Reading a minibinder's interface with a YdaS family protein

The target is a YdaS family helix-turn-helix protein from Sphingomonas, or possibly one domain of it: MDERHLLTALAAFDRALQIAGSQSALARICGCTPGAIYQPRKQGKPLSARFVLKVEAATGVSRHDLRPDFYPRAVEETLHDASVSEKTISVACNQAPLLPKAPADD

The starting design is an 80-residue minibinder: SALDDVERAADALARALREPGVPERRLYREKRNLIRAIHRAARALGRTSPEFIQRLLEFVVRYVRRKYGARLARRIEDFL

The predicted pose of the binder on its target:
């Protein structure tokens, strides 16, 4: 996931927590332990893909913002060849020598 | 088939996660490859709804659990 998508996802995760009211409340929505919410946030990681649809349904925060890599917008980017044909395997293609393989995302 | 590509990408990520000292860049590359394989499979199967993408994610977790065990399946589930 590139840096733009990661920043979007982290902001969306924060919005979902704010709407739910607490990490415990969001964990209840997801059917998981609070640790499954707390640890990714502590590590600067986006919401785990398995929770995205439940969180969208409960909070209204879009799946396209929560995980743009799993649920790209059709206009913005699709995994159907648009990134394969040009962007190369998307982030593997941060072309500069400083290609950030950001540990939190890629 | 399209599911074969998903399984191959899941195998690559699972094996990378088992290796001690694996570079993080390899883990993120394999994650990206798996997500792409999932979407290619969804398009090939004619179903691109978010619910079906979630079903393919669950298929990956079950596949990894069956082949590599529950611990690695949980690591993949958390890493994705």
């Amino acid at each position: 996931m590139d840096e733009r998508h990661l920043l979007t996802a982290l902001a969306a995760f924060d919005r979902a927590l704010q709407i739910a009211g607490s990490q415990s409340a969001l964990a209840r929505i997801c059917g998981c332990t609070p640790g499954a919410i707390y640890q990714p946030r502590k590590q600067g990681k986006p919401l785990s893909a398995r929770f995205v649809l439940k969180v969208e349904a409960a909070t209204g925060v879009s799946r396209h913002d929560l995980r743009p890599d799993f649920y790209p917008r059709a206009v913005e980017e699709t995994l159907h060849d648009a990134s394969v044909s040009e962007k190369t395997i998307s982030v593997a293609c941060n072309q500069a020598p400083l290609l950030p393989k950001a540990p939190a995302d890629d | 088939s399209a599911l074969d590509d998903v399984e191959r990408a899941a195998d690559a990520l699972a094996r990378a996660l088992r290796e001690p000292g694996v570079p993080e860049r390899r883990l993120y590359r394999e994650k990206r490859n798996l997500i792409r394989a999932i979407h290619r499979a969804a398009r090939a199967l004619g179903r691109t709804s978010p619910e079906f993408i979630q079903r393919l994610l669950e298929f990956v977790v079950r596949y990894v659990r069956r082949k590599y065990g529950a611990r690695l399946a949980r690591r993949i589930e958390d890493f994705l």

The site centres on the target's loop residues R67, D69, F70, Y71 and P72, together with its helical residues A49, R50, L53 and R63. The binder's helices 2 and 3 supply most of the nonpolar contact, while E77 and D78 in its helix 4 meet the target's R50. All structures and effects here come from computer prediction, and none has been confirmed by experiment. Each candidate makes one replacement in the template, the best design so far, and is compared with it.

Is R25A, in the binder's helix 2, good or bad for predicted binding? Neither. The arginine has no stable contact with the target, and the alanine has none either. The binder sits a little differently, but the long, positive side chain appears dispensable. The template is unchanged.

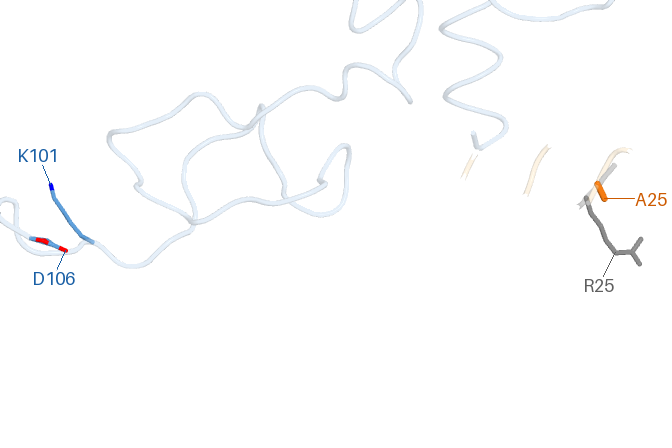
R25A near the target's K101 and D106, with the old side chain in gray, the new one in orange and target residues in blue. The close-ups each come from a single predicted structure, whose polar contacts are dashed; the text goes by what most predictions agree on, which may be fewer bonds.

Does R25F reduce the binder's modelled hold on the target? No, the hold is about the same. An aromatic ring could offer a broad packing surface, but this one finds no lasting partner. The binder moves, and its E77 loses a backbone hydrogen bond to the target's R50 at no evident net cost. R25 stays.

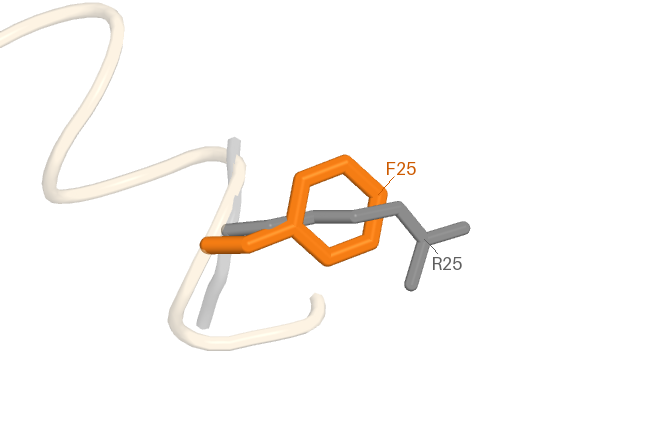
R25F, with the old binder overlaid on the new pose and no target residue near enough to draw.

Consider L80K, at the binder's C-terminus. Does it raise, lower or preserve predicted binding? It lowers it greatly. The leucine rests against the target's F70, and its backbone hydrogen-bonds to the target's R67. With lysine, the complex can no longer be modelled reliably. A likely reason is that a good nonpolar partner for the ring gives way to a positive charge near an arginine. L80 is kept.

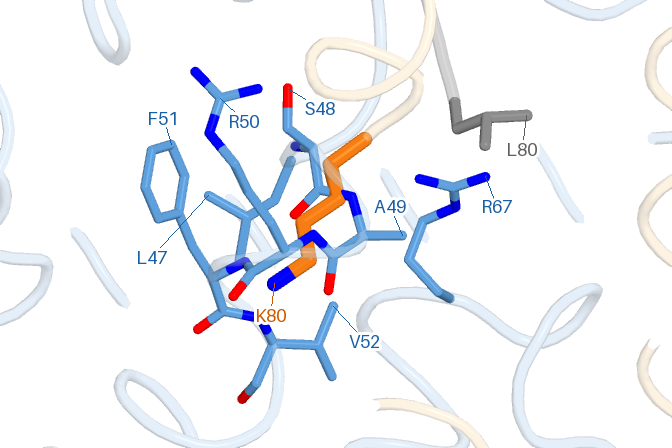
L80K overlaid on the earlier pose, with target residues including R50, F51 and R67.

Does E51F, in the binder's helix 3, improve computed binding? No, it makes it worse. The glutamate only grazes the target's L53. Phenylalanine might seem a better match for a leucine, yet this candidate has no dependable placement on the target. So light an original contact does not explain the loss, and the template keeps E51.

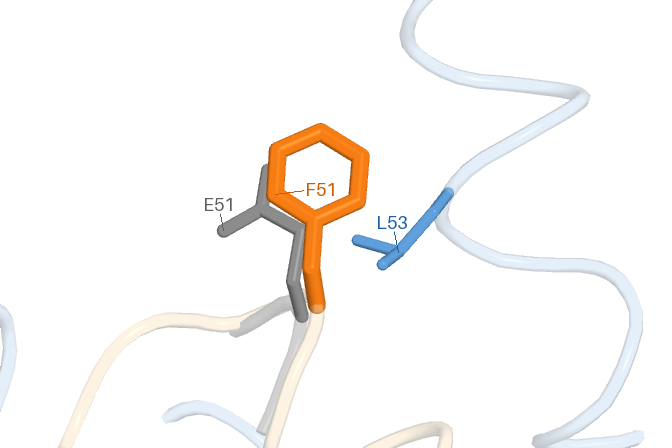
E51F beside the target's L53.

Does E24L, in the binder's helix 2, confer improved recognition of the target? No, predicted recognition is essentially unaffected. The binder's placement changes, but neither side chain engages the target consistently. A hydrophobic group generally helps only when it has a surface to bury itself against. E24 remains.

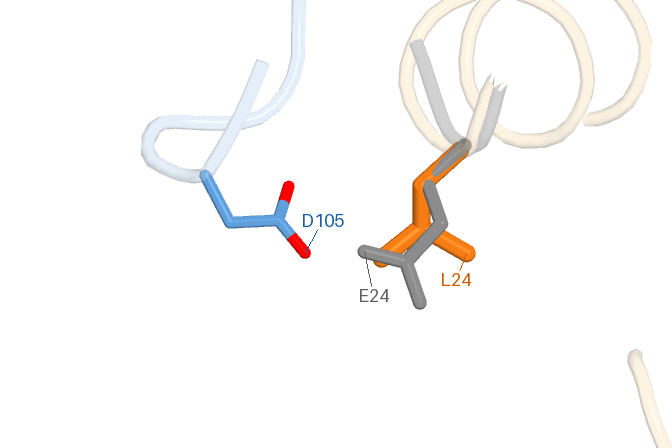
E24L and the target's D105, with the old binder overlaid on the new pose.

Is L57I, in the binder's helix 3, good or bad for predicted binding? Good, and by a large margin. The leucine lies against the target's A49, R50 and F70. The isoleucine keeps only F70, and the binder settles into a new position. Isoleucine is the same size as leucine but branches nearer the backbone, so the gain plausibly comes from a shape that lets the helix seat better. Touching more residues need not mean fitting better. This candidate becomes the template.

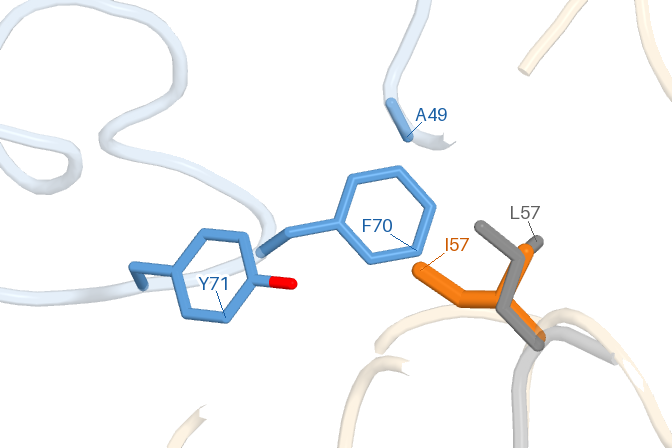
L57I with the target's A49, F70 and Y71, the old binder overlaid on the new pose.

Does E51D weaken the binder's expected hold? No, it hardly changes. Aspartate keeps the negative charge on a shorter side chain and, with the binder somewhat displaced, brushes the target's L53 just as glutamate does. The exact reach of this acid seems unimportant. The template keeps E51.

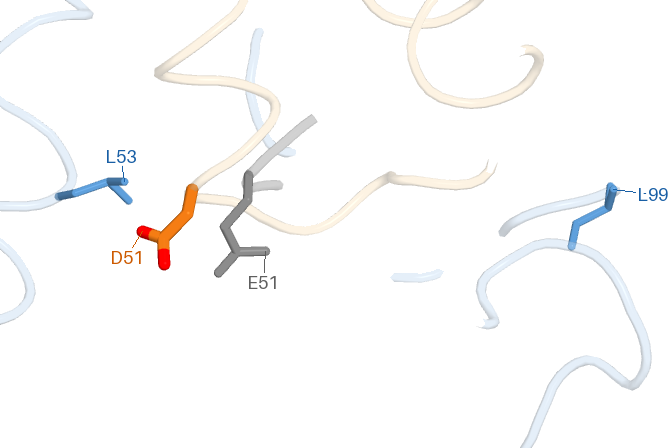
E51D with the target's L53 and L99.

Consider E77R, in the binder's helix 4. Does predicted binding rise, fall or hold steady? It falls sharply. The glutamate lies along the target's R50 and hydrogen-bonds to it through its own backbone. The arginine version yields no trustworthy arrangement of the two proteins. Repulsion is the natural inference, since the replacement brings one positive side chain up to another. E77 stays.

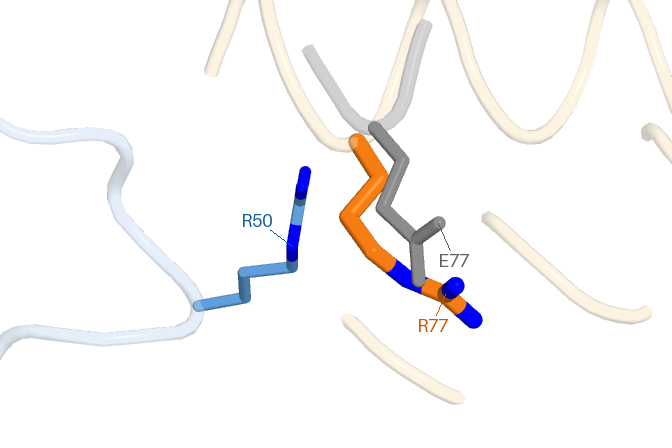
E77R overlaid on the earlier pose, beside the target's R50.

Does E51F improve computed binding now that the template carries I57? No, it makes it much worse. The binder is repositioned, and the ring still only skims the target's L53, so it brings no real packing. The contacts leave the size of the loss unexplained. Since aspartate is tolerated and phenylalanine loses in both backgrounds, the position may prefer an acid or have little tolerance for bulk. E51 is retained.

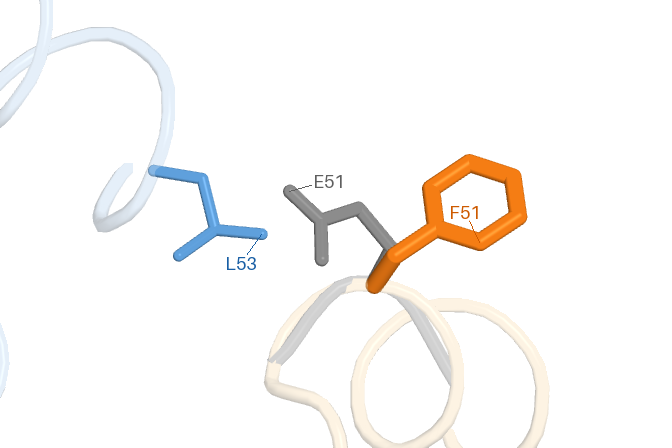
E51F and the target's L53, with the old binder overlaid on the new pose.

Does Y63F, in the binder's helix 3, confer improved recognition of the target? Yes, predicted recognition improves. The replacement removes only a hydroxyl group, and neither ring is in regular contact with the target, so the contacts offer no explanation. The binding pose does change, which may reflect an indirect effect through the binder's own packing. F63 joins I57 in the template.

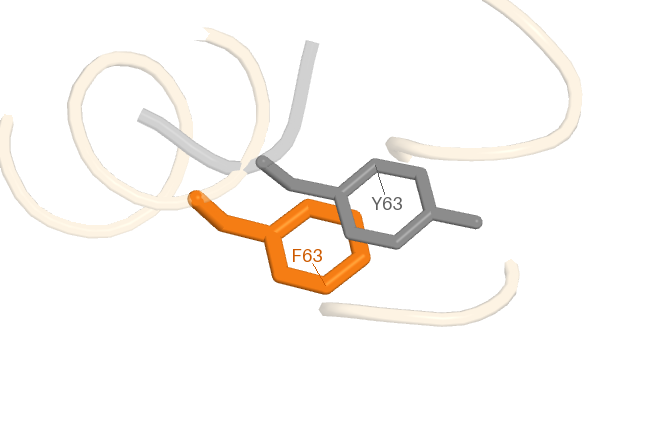
Y63F, with no target residue near enough to draw.

Is K31Y, in the binder's helix 2, good or bad for modelled binding? Neither. The lysine holds a positive charge close to the target's R67. Tyrosine removes that charge, hydrogen-bonds to the target's R67 and D69, and leans on its F70. This looks attractive, but the binder also moves and nothing is gained overall. New hydrogen bonds may merely repay the cost of displacing water. K31 stays.

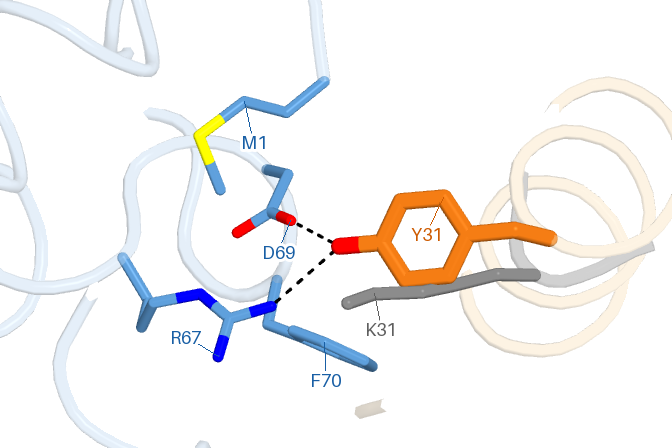
K31Y with the target's M1, R67, D69 and F70.

Does R55E, in the binder's helix 3, loosen the predicted hold on the target? No, the hold becomes firmer. The arginine has no consistent partner, whereas the glutamate, in an adjusted pose, packs against the target's L99. The carbon portion of a charged side chain can make such nonpolar contact. Reversing the charge may also suit a site rich in arginine, though E55 forms no salt bridge with the target. The template now carries L57I+Y63F+R55E.

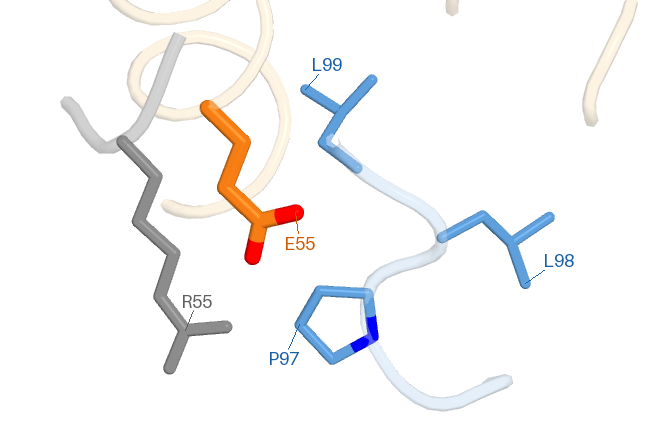
R55E with the target's P97, L98 and L99.

Consider R25S. Does it raise, lower or preserve expected binding? It preserves it. The pose varies, but the small, polar serine stays as uninvolved as the arginine. With alanine and phenylalanine also neutral, binder position 25 seems indifferent to size and charge. The template is unchanged.

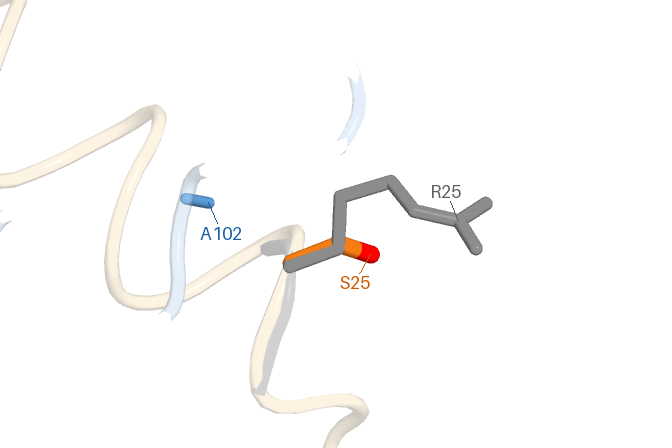
R25S and the target's A102, with the old binder overlaid on the new pose.

Does D4R, in the binder's helix 1, improve predicted binding? No, it is roughly neutral. Neither residue settles against the target, although the binder's position alters. This charge reversal presumably lies too far from the site to matter. D4 is kept.

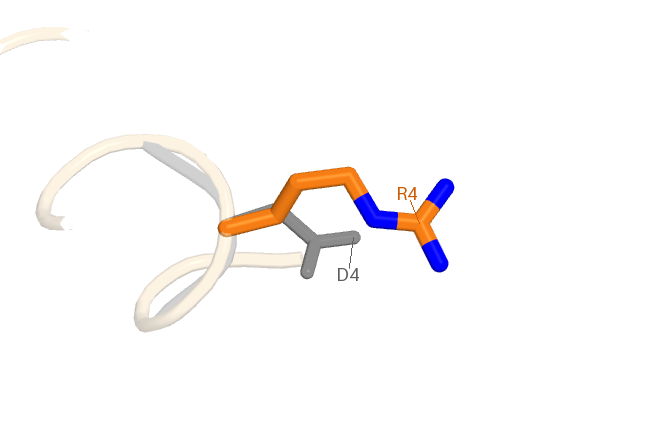
D4R, with the old binder overlaid on the new pose and no target residue near enough to draw.

Does Y28E, in the binder's helix 2, confer improved recognition? No, computed recognition stays about level. The tyrosine just reaches the target's K45. A glutamate could in principle pair with that lysine, but the binder shifts and the acid only grazes the target's M1. One marginal contact replaces another, and Y28 remains.

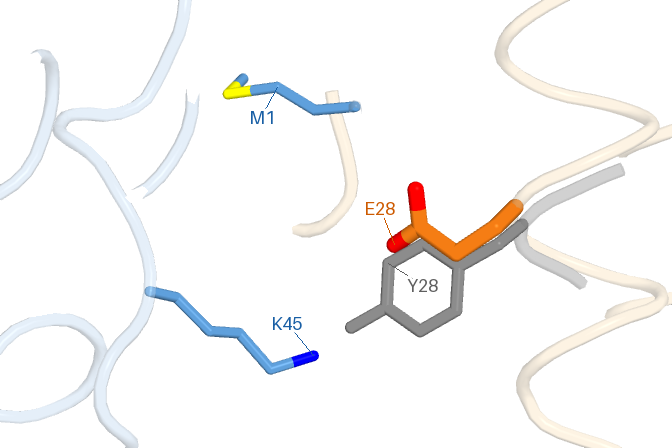
Y28E with the target's M1 and K45.

Is A2P, at the start of the binder's helix 1, good or bad for predicted binding? Neither. Proline is often tolerated in a helix's first turn, and neither residue has a lasting target contact. As the pose changes, the binder's E77 loses the salt bridge it makes with the target's R50 in this template, which suggests that this bridge alone is not decisive. A2 stays.

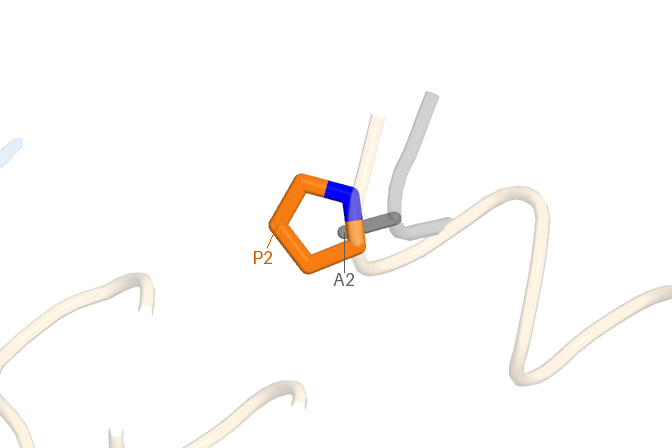
A2P, with no target residue near enough to draw.

Does R43K, in the binder's helix 2, reduce the modelled hold? No, it is much the same. R43 touches the target's L79 in the starting design but has no stable partner in the present template. Lysine keeps the charge and, despite some movement of the binder, finds no partner either. R43 is retained.

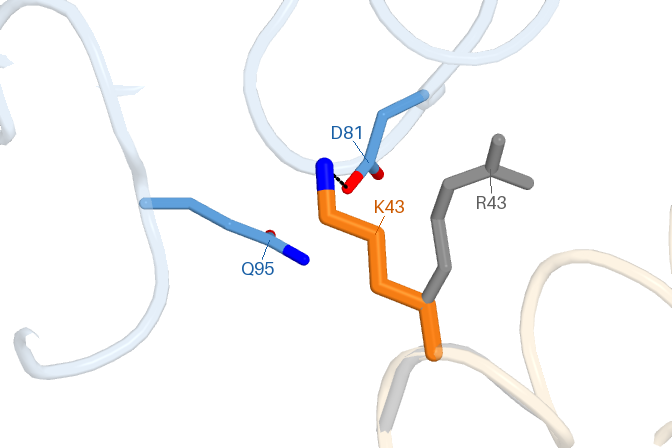
R43K with the target's D81 and Q95, the old binder overlaid on the new pose.

Consider H39N, also in the binder's helix 2. Does it raise, lower or preserve predicted binding? It preserves it. The histidine hydrogen-bonds to the backbone of the target's F70 and packs against F70 and P72. Asparagine keeps the P72 contact but bonds to the backbone of the target's D69 instead. In the shifted pose, the binder's P50 gains a backbone hydrogen bond to the target's Y71, its I53 meets the target's F70, and its Q54 bonds to the backbone of the target's A49. These changes seem to balance out, and H39 stays.

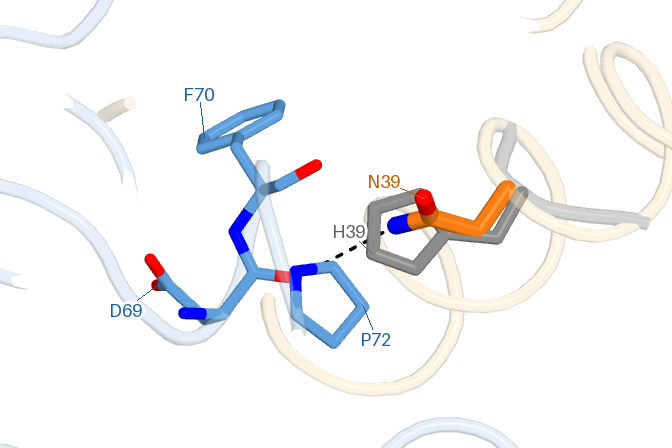
H39N with the target's D69, F70 and P72, the old binder overlaid on the new pose.

The best design overall carries L57I+Y63F+R55E. It is predicted to bind far better than the start, and its interface is modelled with confidence: SALDDVERAADALARALREPGVPERRLYREKRNLIRAIHRAARALGRTSPEFIQELIEFVVRFVRRKYGARLARRIEDFL

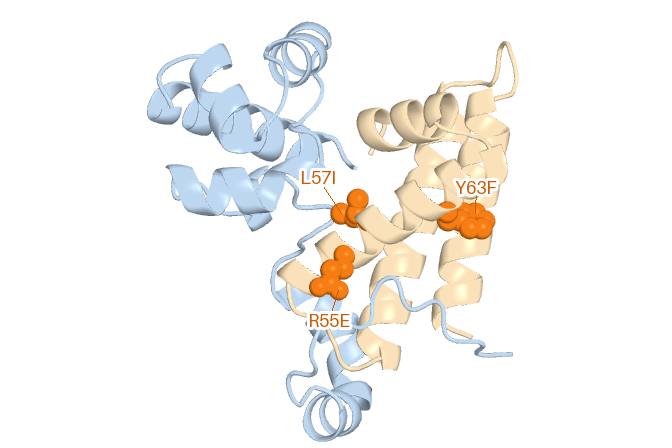
The final complex, with the target in pale blue, the binder in pale orange and the side chains that differ from the start as orange spheres.

The predictions favor a binder that surrounds the target's F70 with nonpolar side chains, here I35, I57 and L80, with isoleucine strongly preferred to leucine at 57. The binder's P50 and I53 cover the target's Y71, and its P50 and Q54 cover the target's L53, although those positions are untested. Binder position 39 suits a side chain that can hydrogen-bond to the target's loop backbone, whether histidine or asparagine. The acids E77 and D78 complement the target's R50, while the binder's F52 and E55 rest on the target's L99. Glutamate is favored over arginine at binder position 55, and phenylalanine over tyrosine at 63, the latter without direct contact.

The replacements to avoid, on these predictions, are a positive side chain at binder position 77 or 80 and phenylalanine at 51, where either acid serves. Little is expected from the changes tried at binder positions 2, 4, 24, 25, 28 and 43, which scarcely engage the target, or from the added contacts of a tyrosine at 31.